# Side-chain chemistry at the interface of a minibinder with ribosomal protein uL18

The site on large ribosomal subunit protein uL18 poses a mixed chemical problem. It is rich in arginine, yet it also exposes aromatic rings on its strands and a run of loop backbone, so a binder must accommodate charge, nonpolar surface and hydrogen-bonding groups side by side.

Target sequence: MAQKSRADIRQGVHSRIRKKVRGTADRPRLAVYRSLNHIYAQVIDDQNGKTLATASTTEKGLGVKTGGNVEAARLVGKTIAERAQKAGIESVVFDRGGYVYHGRVKALIDASREAGLNKHEVREEAAAE

Starting binder, 83 residues: SEREERLRRGLAGLSQREFFELMNLMMDLREAGELPLPADAELYDREIEKMMRGEPPPGMVDAMSEAEAEVAERYFDAREARQ

Predicted structure:
Amino acid sequence: MAQKSRADIRQGVHSRIRKKVRGTADRPRLAVYRSLNHIYAQVIDDQNGKTLATASTTEKGLGVKTGGNVEAARLVGKTIAERAQKAGIESVVFDRGGYVYHGRVKALIDASREAGLNKHEVREEAAAE
Amino acid sequence: SEREERLRRGLAGLSQREFFELMNLMMDLREAGELPLPADAELYDREIEKMMRGEPPPGMVDAMSEAEAEVAERYFDAREARQ
Repeated sequence: MAQKSRADIRQGVHSRIRKKVRGTADRPRLAVYRSLNHIYAQVIDDQNGKTLATASTTEKGLGVKTGGNVEAARLVGKTIAERAQKAGIESVVFDRGGYVYHGRVKALIDASREAGLNKHEVREEAAAE
Repeated sequence: SEREERLRRGLAGLSQREFFELMNLMMDLREAGELPLPADAELYDREIEKMMRGEPPPGMVDAMSEAEAEVAERYFDAREARQ
């Protein structure tokens, strides 16, 4: 049987290391981090080295016991979106080099959009003219 | 061991962003069923929380499985090649 999981690991490492998304004050980076029992979101201005908003399942005020599930991830996504907007941030760039878009991460990101982040996304066409 | 010391130095040399890039890679693989749980799950979560606070996670090597160590070593190699 082929060494599928080892080949997948090598490919995943190469792919992620090449992608370095950089956030600015106007369009900060939304980073998503996971532990086994928690999920964390941060809105980061890489230009100035500042974290502008945070949300995670470790916060007592969110009322979750564990962050190991999709429902908790949705709550964090809604919360980070609300906090970012309260800080004047309406648009973020998602840190795509850090994860595959599924599971808890997908739930967090989708909920953040549903709660208002990136409502007005600018579509950039190739400069044909 | 010599390998463990190399792993500790490699992890200590990562920025917070690089550390979480590696941890997210491991979590993606784990959630896909391609990487086992860490050797010490409670220590793993505590070391993640340290790095969230900007503190070095010296215990992460002790929390890692052999498969995770291999992933980390591939990550370190790829990182060096980019520099």

All structures and binding changes here come from a computer model's assessment of predicted interfaces, not from measurement.

Initially, binder helix 2 lies across target Val32 to Leu36 and the loop around Tyr99. Helix 3 meets the target's Ser35 loop and adjoining strands, while helix 5 touches the target near Val13 and Ile17. Each step makes one substitution in the working design, the best sequence so far, and is compared with it.

## Contacts from helices 2, 3 and 5

The first step, I48R in binder helix 3, makes predicted binding much weaker. Ile48 packs against target Ser35, whereas the arginine variant has no reliably modelled placement on the target. A long, charged side chain probably fits poorly in this space near target Arg34. Ile48 is retained.

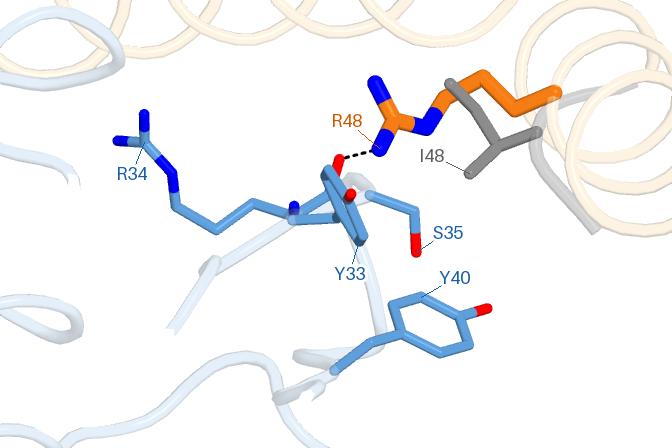
I48R beside target Tyr33, Arg34, Ser35 and Tyr40, with the old side chain in gray, the new one in orange and target residues in blue. Each close-up shows one of several predicted models, with close polar atoms joined by dashes; the text follows the consensus of the predictions, so the two can differ.

With E73H, in helix 5, predicted binding is essentially unchanged. Neither glutamate nor histidine makes a lasting contact with the target, which probably explains the indifference. The working design keeps Glu73.

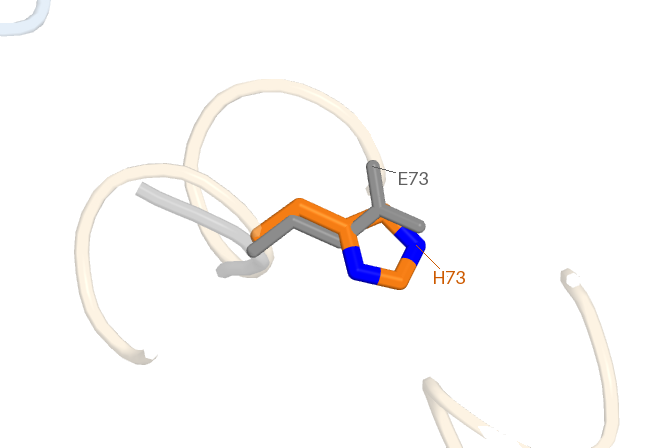
E73H, with no target residue near enough to be drawn.

R17E, in helix 2, gives weaker predicted binding and is set aside. Binder Arg17 forms a salt bridge with target Asp95, hydrogen-bonds to the Val21 backbone and lies against Arg29 despite their like charges. Glutamate trades these contacts for salt bridges with target Arg22 and Arg29, while binder Asn24 loses a hydrogen bond to target Arg34. Matching the nearby positive charge apparently does not repay what the arginine provides.

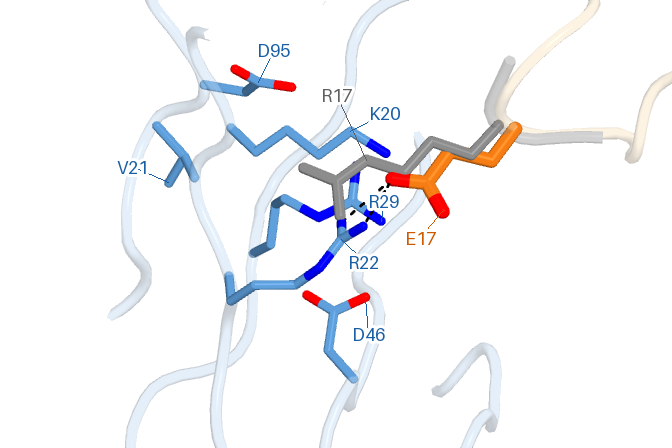
R17E among target Val21, Arg22, Arg29 and Asp95.

## Around the target's Arg34 and Ser35 loop

Predicted binding is stronger after D45E in helix 3. Binder Asp45 packs on target Ser35 and Leu36 and hydrogen-bonds to the backbone of Leu36 and Asn37. Glutamate keeps these contacts, exchanges a hydrogen bond to the Asn37 side chain for one to Ser35, and adds packing on Asn37. The extra methylene plausibly seats the carboxylate better against the loop, although binder Asn24 loses its bond to the target Gly98 backbone. Glu45 enters the working design.

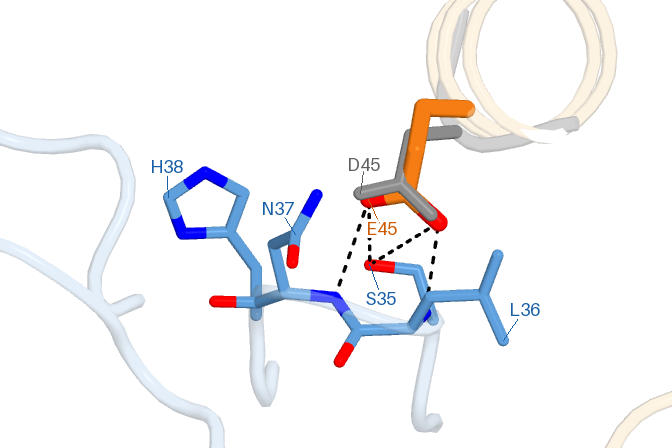
D45E at target Ser35, Leu36, Asn37 and His38.

N24Y, in helix 2, leaves predicted binding far weaker. Binder Asn24 hydrogen-bonds to the backbone of target Val32 and Arg34, with further bonds to Arg34. Tyrosine keeps the Val32 bond and packs on target Tyr33, Gly97 and Tyr99, but the Arg34 bonds disappear, as does the salt bridge from binder Asp28 to that arginine. The ring seems too bulky for a network built around a small amide, and Asn24 stays.

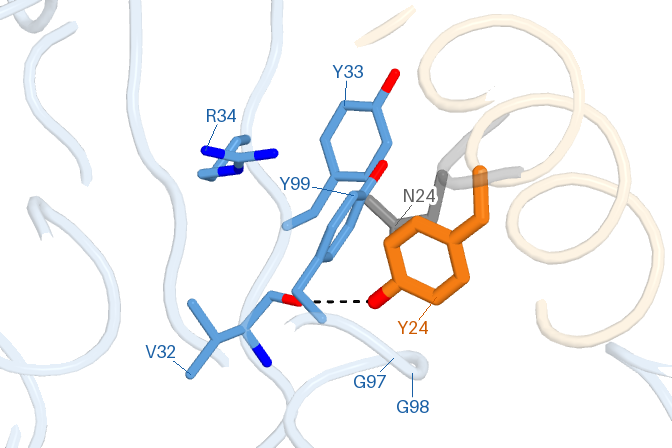
N24Y with target Val32, Tyr33, Arg34, Gly97 and Tyr99.

The substitution E45A also makes predicted binding much weaker. Alanine has no side-chain group to accept hydrogen bonds from the target's Ser35 loop and only grazes target Tyr40. Binder Tyr44 comes off target Leu36 as well. New contacts from binder Glu49 to target Tyr40 and Thr58 evidently do not compensate, so Glu45 remains.

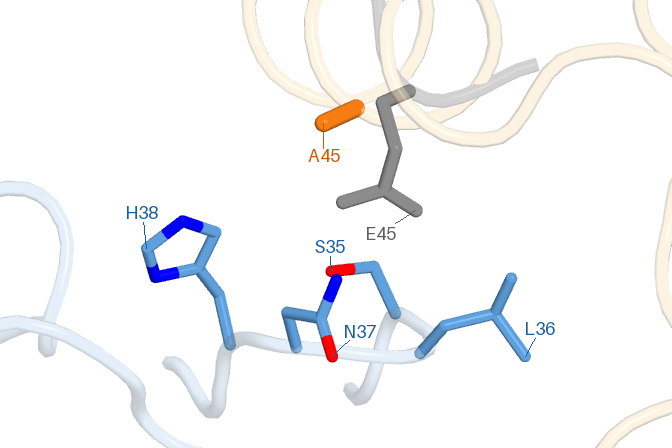
E45A next to target Ser35, Leu36, Asn37 and His38.

For D28F, in helix 2, predicted binding is weaker. Binder Asp28 forms salt bridges with target Arg16 and Arg34 and hydrogen-bonds to the Val100 backbone. Phenylalanine merely packs on Arg16, and binder Asn24 loses hydrogen bonds to target Val32 and Arg34. Together with N24Y, this suggests that the two binder residues support one polar network. Asp28 is kept.

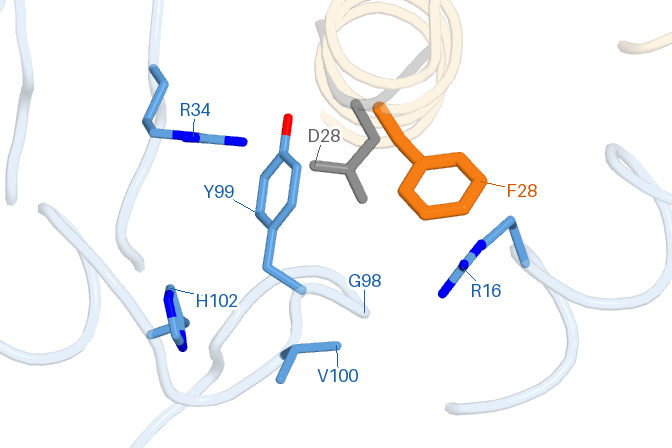
D28F near target Arg16, Arg34, Tyr99 and Val100.

Y44M, in helix 3, weakens predicted binding sharply. Binder Tyr44 packs on target Leu36, and with methionine the model finds no dependable arrangement of the complex. Nonpolar character alone seems insufficient. The rigid ring may shape the surface that receives the leucine, though its packing contact does not fully explain so large an effect. Tyr44 stays.

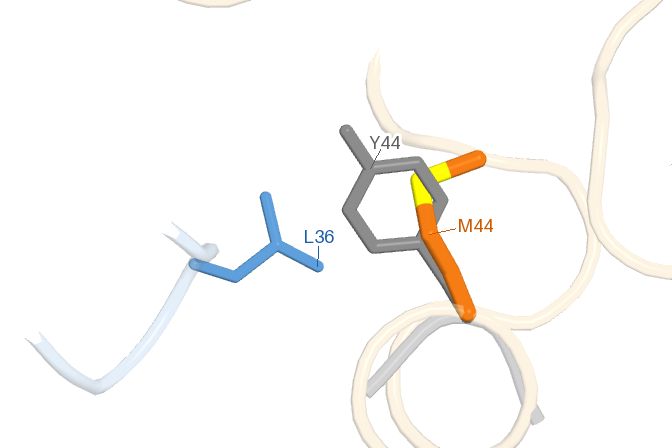
Y44M and target Leu36, with the variant superimposed on the earlier design's pose.

Much weaker predicted binding follows E45P, which is discarded. Proline still touches target Ser35 but makes none of the glutamate's hydrogen bonds. Binder Arg30 and Tyr44 lose their packing on target Leu36, and binder Ile48 leaves Ser35. As with alanine, removing the carboxylate appears to loosen the surrounding contacts, and proline may also distort helix 3.

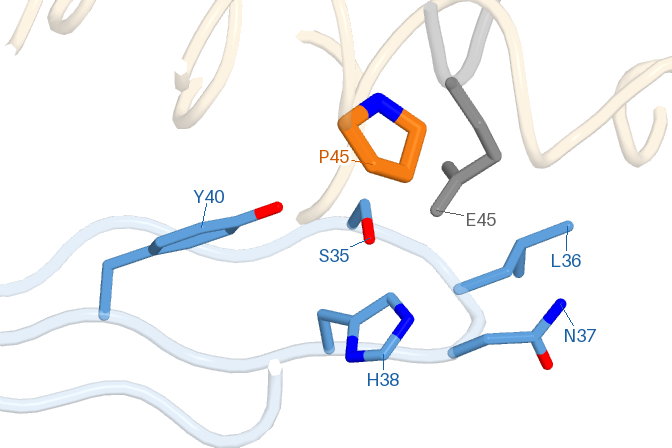
E45P with target Ser35, Leu36, Asn37 and Tyr40.

## Helix 3 along the target's strands and loop

M52Y makes predicted binding stronger. Binder Met52 rests on target Tyr33, Tyr40 and Gln42. Tyrosine keeps that packing, extends it to Thr54 and Ser56, and hydrogen-bonds to the Ala55 backbone, while its own backbone bonds to Gln42. Binder Glu49 also gains contact with target Thr58, although binder Asn24 loses a bond to target Arg34. A broad ring with a polar tip seems well suited to this partly aromatic, partly polar sheet. The working design now carries Glu45 and Tyr52.

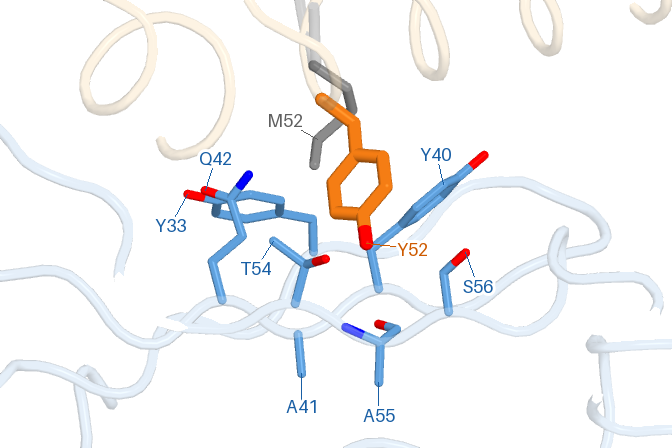
M52Y against target Tyr33, Tyr40, Gln42, Thr54, Ala55 and Ser56.

With E45R, predicted binding becomes far weaker. Arginine only brushes target Ser35 and His38, and the glutamate's hydrogen bonds to the loop are gone, though binder Glu18 gains a salt bridge with target Lys20. Arginine donates hydrogen bonds where the loop appears to need an acceptor, a reading that also fits the alanine and proline results. Glu45 is retained.

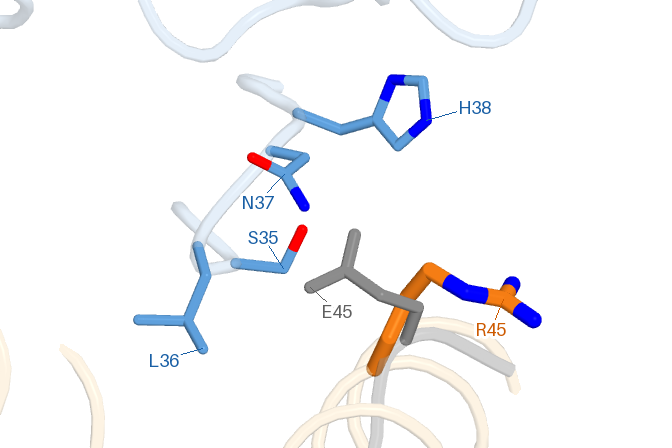
E45R beside target Ser35, Leu36, Asn37 and His38.

## The helix 5 flank and the target's sheet

R74E, in helix 5, leaves predicted binding about the same. Binder Arg74 has no persistent target contact, whereas glutamate forms salt bridges with target Arg6 and Arg10 and packs on Ile9. Meanwhile binder Glu45 loses packing on target Ser35, and binder Tyr52 loses its bond to the target Ala55 backbone. Gains and losses may cancel, or exposed salt bridges may simply add little. The substitution is not adopted.

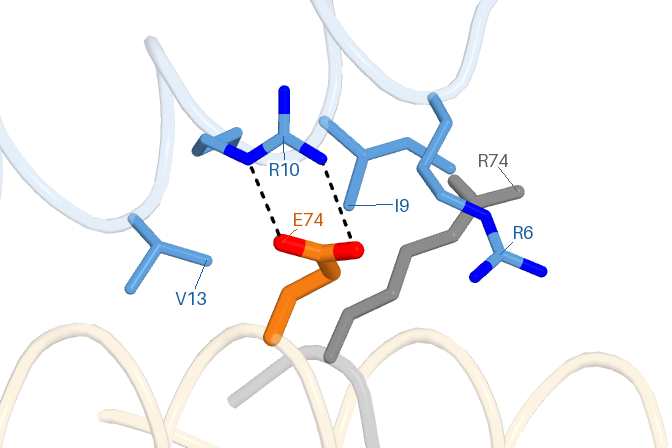
R74E with target Arg6, Ile9, Arg10 and Val13.

Predicted binding barely moves with D77E, further along the same helix. The longer side chain reaches target Arg10 to form a salt bridge that aspartate lacks, and binder Arg74 packs on that arginine too. Water probably competes well for charges at this edge. Asp77 remains.

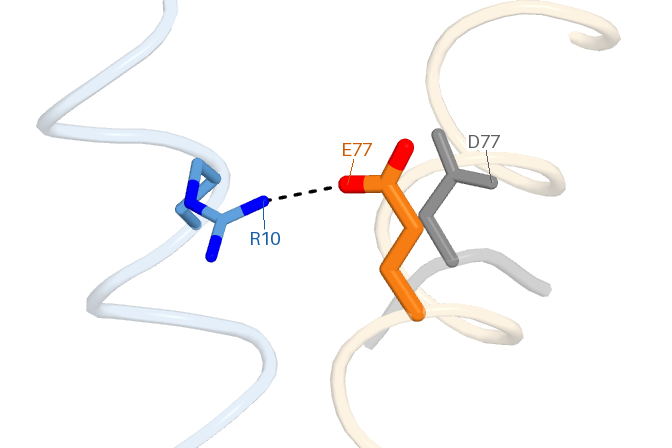
D77E and target Arg10.

Y52A, in helix 3, gives weaker predicted binding. Alanine preserves the backbone hydrogen bond to target Gln42 and some packing on Tyr40, but gives up the rest of the sheet contact, including the Ala55 bond. Binder Asn24 regains a bond to target Arg34. The result suggests that the tyrosine side chain itself contributes, and it is kept.

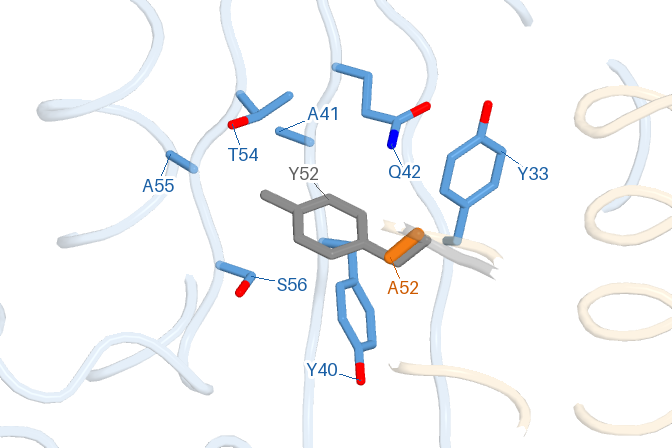
Y52A over target Tyr33, Tyr40, Gln42, Thr54 and Ala55.

A81M, in helix 5, produces no appreciable change in predicted binding. Alanine makes no stable contact, and methionine only skims target Arg10, while binder Leu29 picks up packing on target Lys4. The larger side chain apparently finds no pocket to fill, so Ala81 stays.

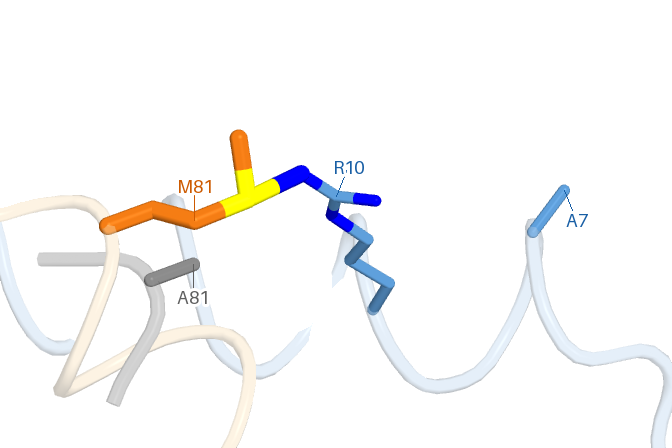
A81M near target Ala7 and Arg10.

## Aromatic positions and the helix 5 edge

Predicted binding is much weaker with Y44S in helix 3. Serine is too short to replace the ring against target Leu36, and the complex can no longer be modelled with confidence. Since neither a small hydroxyl side chain nor flexible methionine stands in for tyrosine, the ring is probably what matters. Tyr44 is retained.

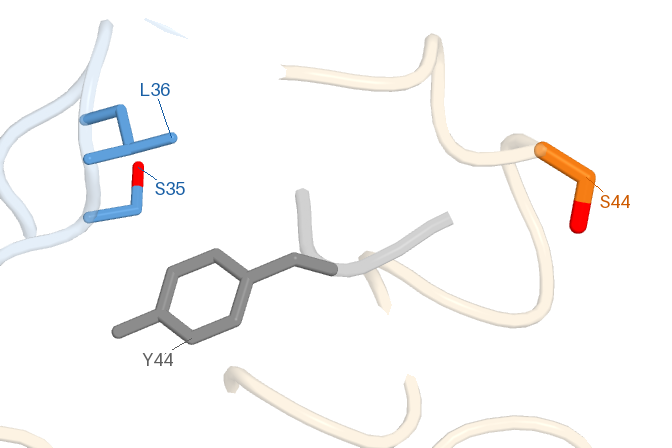
Y44S with target Ser35 and Leu36, the variant overlaid on the earlier design's pose.

Y52E makes predicted binding far weaker and is dropped. The binder shifts on the target, and Glu52 forms a salt bridge with target Arg16 in place of the tyrosine's sheet contacts. Binder Met27, Asp28 and Glu49 lose contacts with target Ser35, Val100 and Thr58, respectively. Because alanine costs less, placing a charge on this uncharged patch appears more disruptive than simply removing the ring.

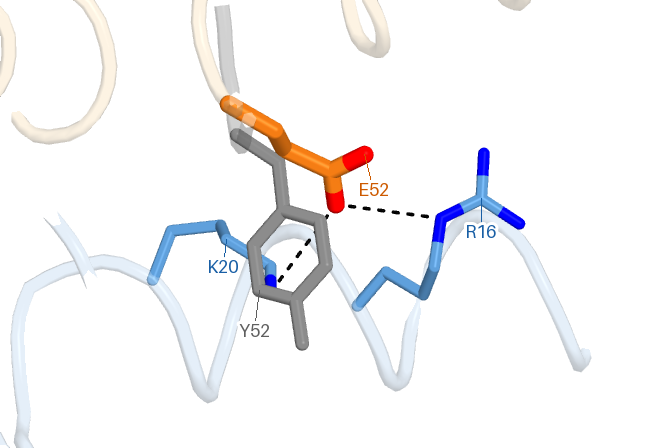
Y52E near target Arg16 and Lys20, with the old binder overlaid on the new pose.

F20Y, in helix 2, results in weaker predicted binding. Both rings pack on target Tyr33, and tyrosine adds packing and a hydrogen bond with Gln42, while binder Asn24 regains a bond to target Arg34. These contacts do not explain the decline, although partly burying the hydroxyl may carry a cost. Phe20 stays.

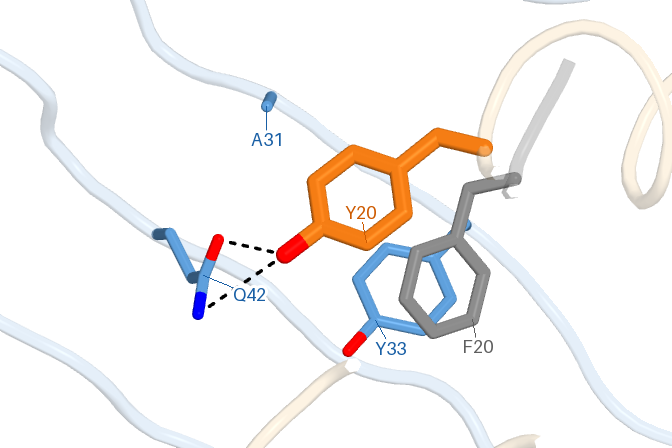
F20Y beside target Ala31, Tyr33 and Gln42.

With A78D, in helix 5, predicted binding holds roughly level. Alanine has no consistent target contact, whereas aspartate hydrogen-bonds to target His14 and packs on Ile17. Binder Leu25 gains a backbone bond to target Gly98, but binder Glu45 and Tyr52 lose the same contacts as with R74E. The changes may offset each other, and Ala78 is kept.

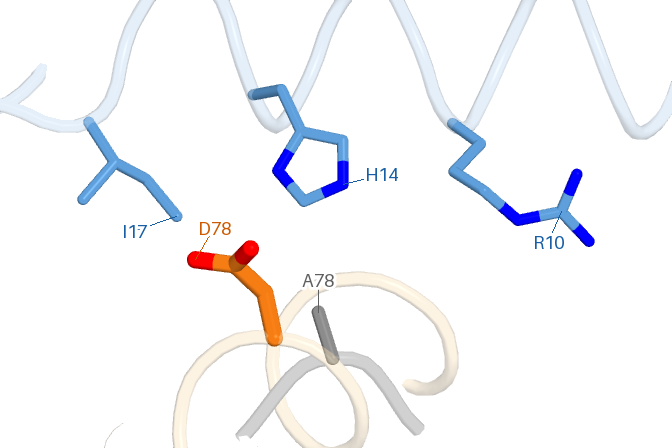
A78D with target Arg10, His14 and Ile17.

## The resulting complex

The best design carries D45E and M52Y, both in helix 3. Its predicted binding is much stronger than that of the starting binder, and its interface is modelled with confidence.

Final sequence: SEREERLRRGLAGLSQREFFELMNLMMDLREAGELPLPADAELYEREIEKMYRGEPPPGMVDAMSEAEAEVAERYFDAREARQ

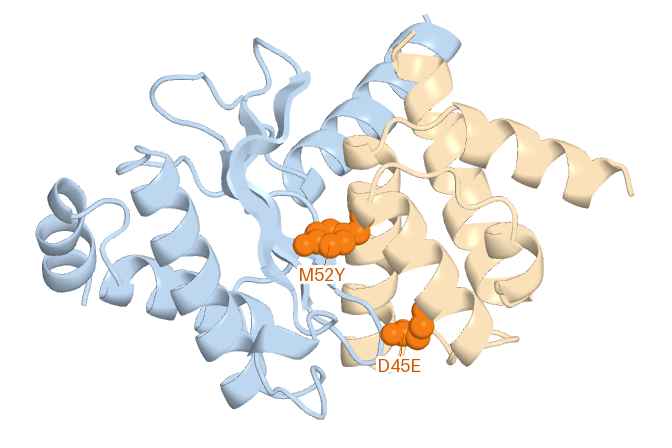
The whole final complex, with the target in pale blue, the binder in pale orange and the side chains that differ from the start as orange spheres.

## What the target wants from a binder

The predictions favor close matching to target Val32 through Asn37 and the neighboring sheet. On binder helix 3, position 45 needs a carboxylate for the loop's hydrogen-bond donors, with glutamate preferred to aspartate. Position 44 favors tyrosine against target Leu36, position 48 isoleucine over arginine, and position 52 tyrosine spread across the sheet.

On binder helix 2, the predictions favor small polar Asn24 and acidic Asp28 around target Arg34, arginine at position 17 for target Asp95, and phenylalanine at position 20 against target Tyr33.

The changes to avoid are bulky rings in the Arg34 network, loss of the acid at position 45 or the ring at position 44, and charge at positions 48 or 52. Although the target is basic, the acids tried on helix 5 bring no clear predicted gain, and those at positions 17 and 52 weaken predicted binding. An additional salt bridge or hydrogen bond is therefore not enough on its own to mark a better design.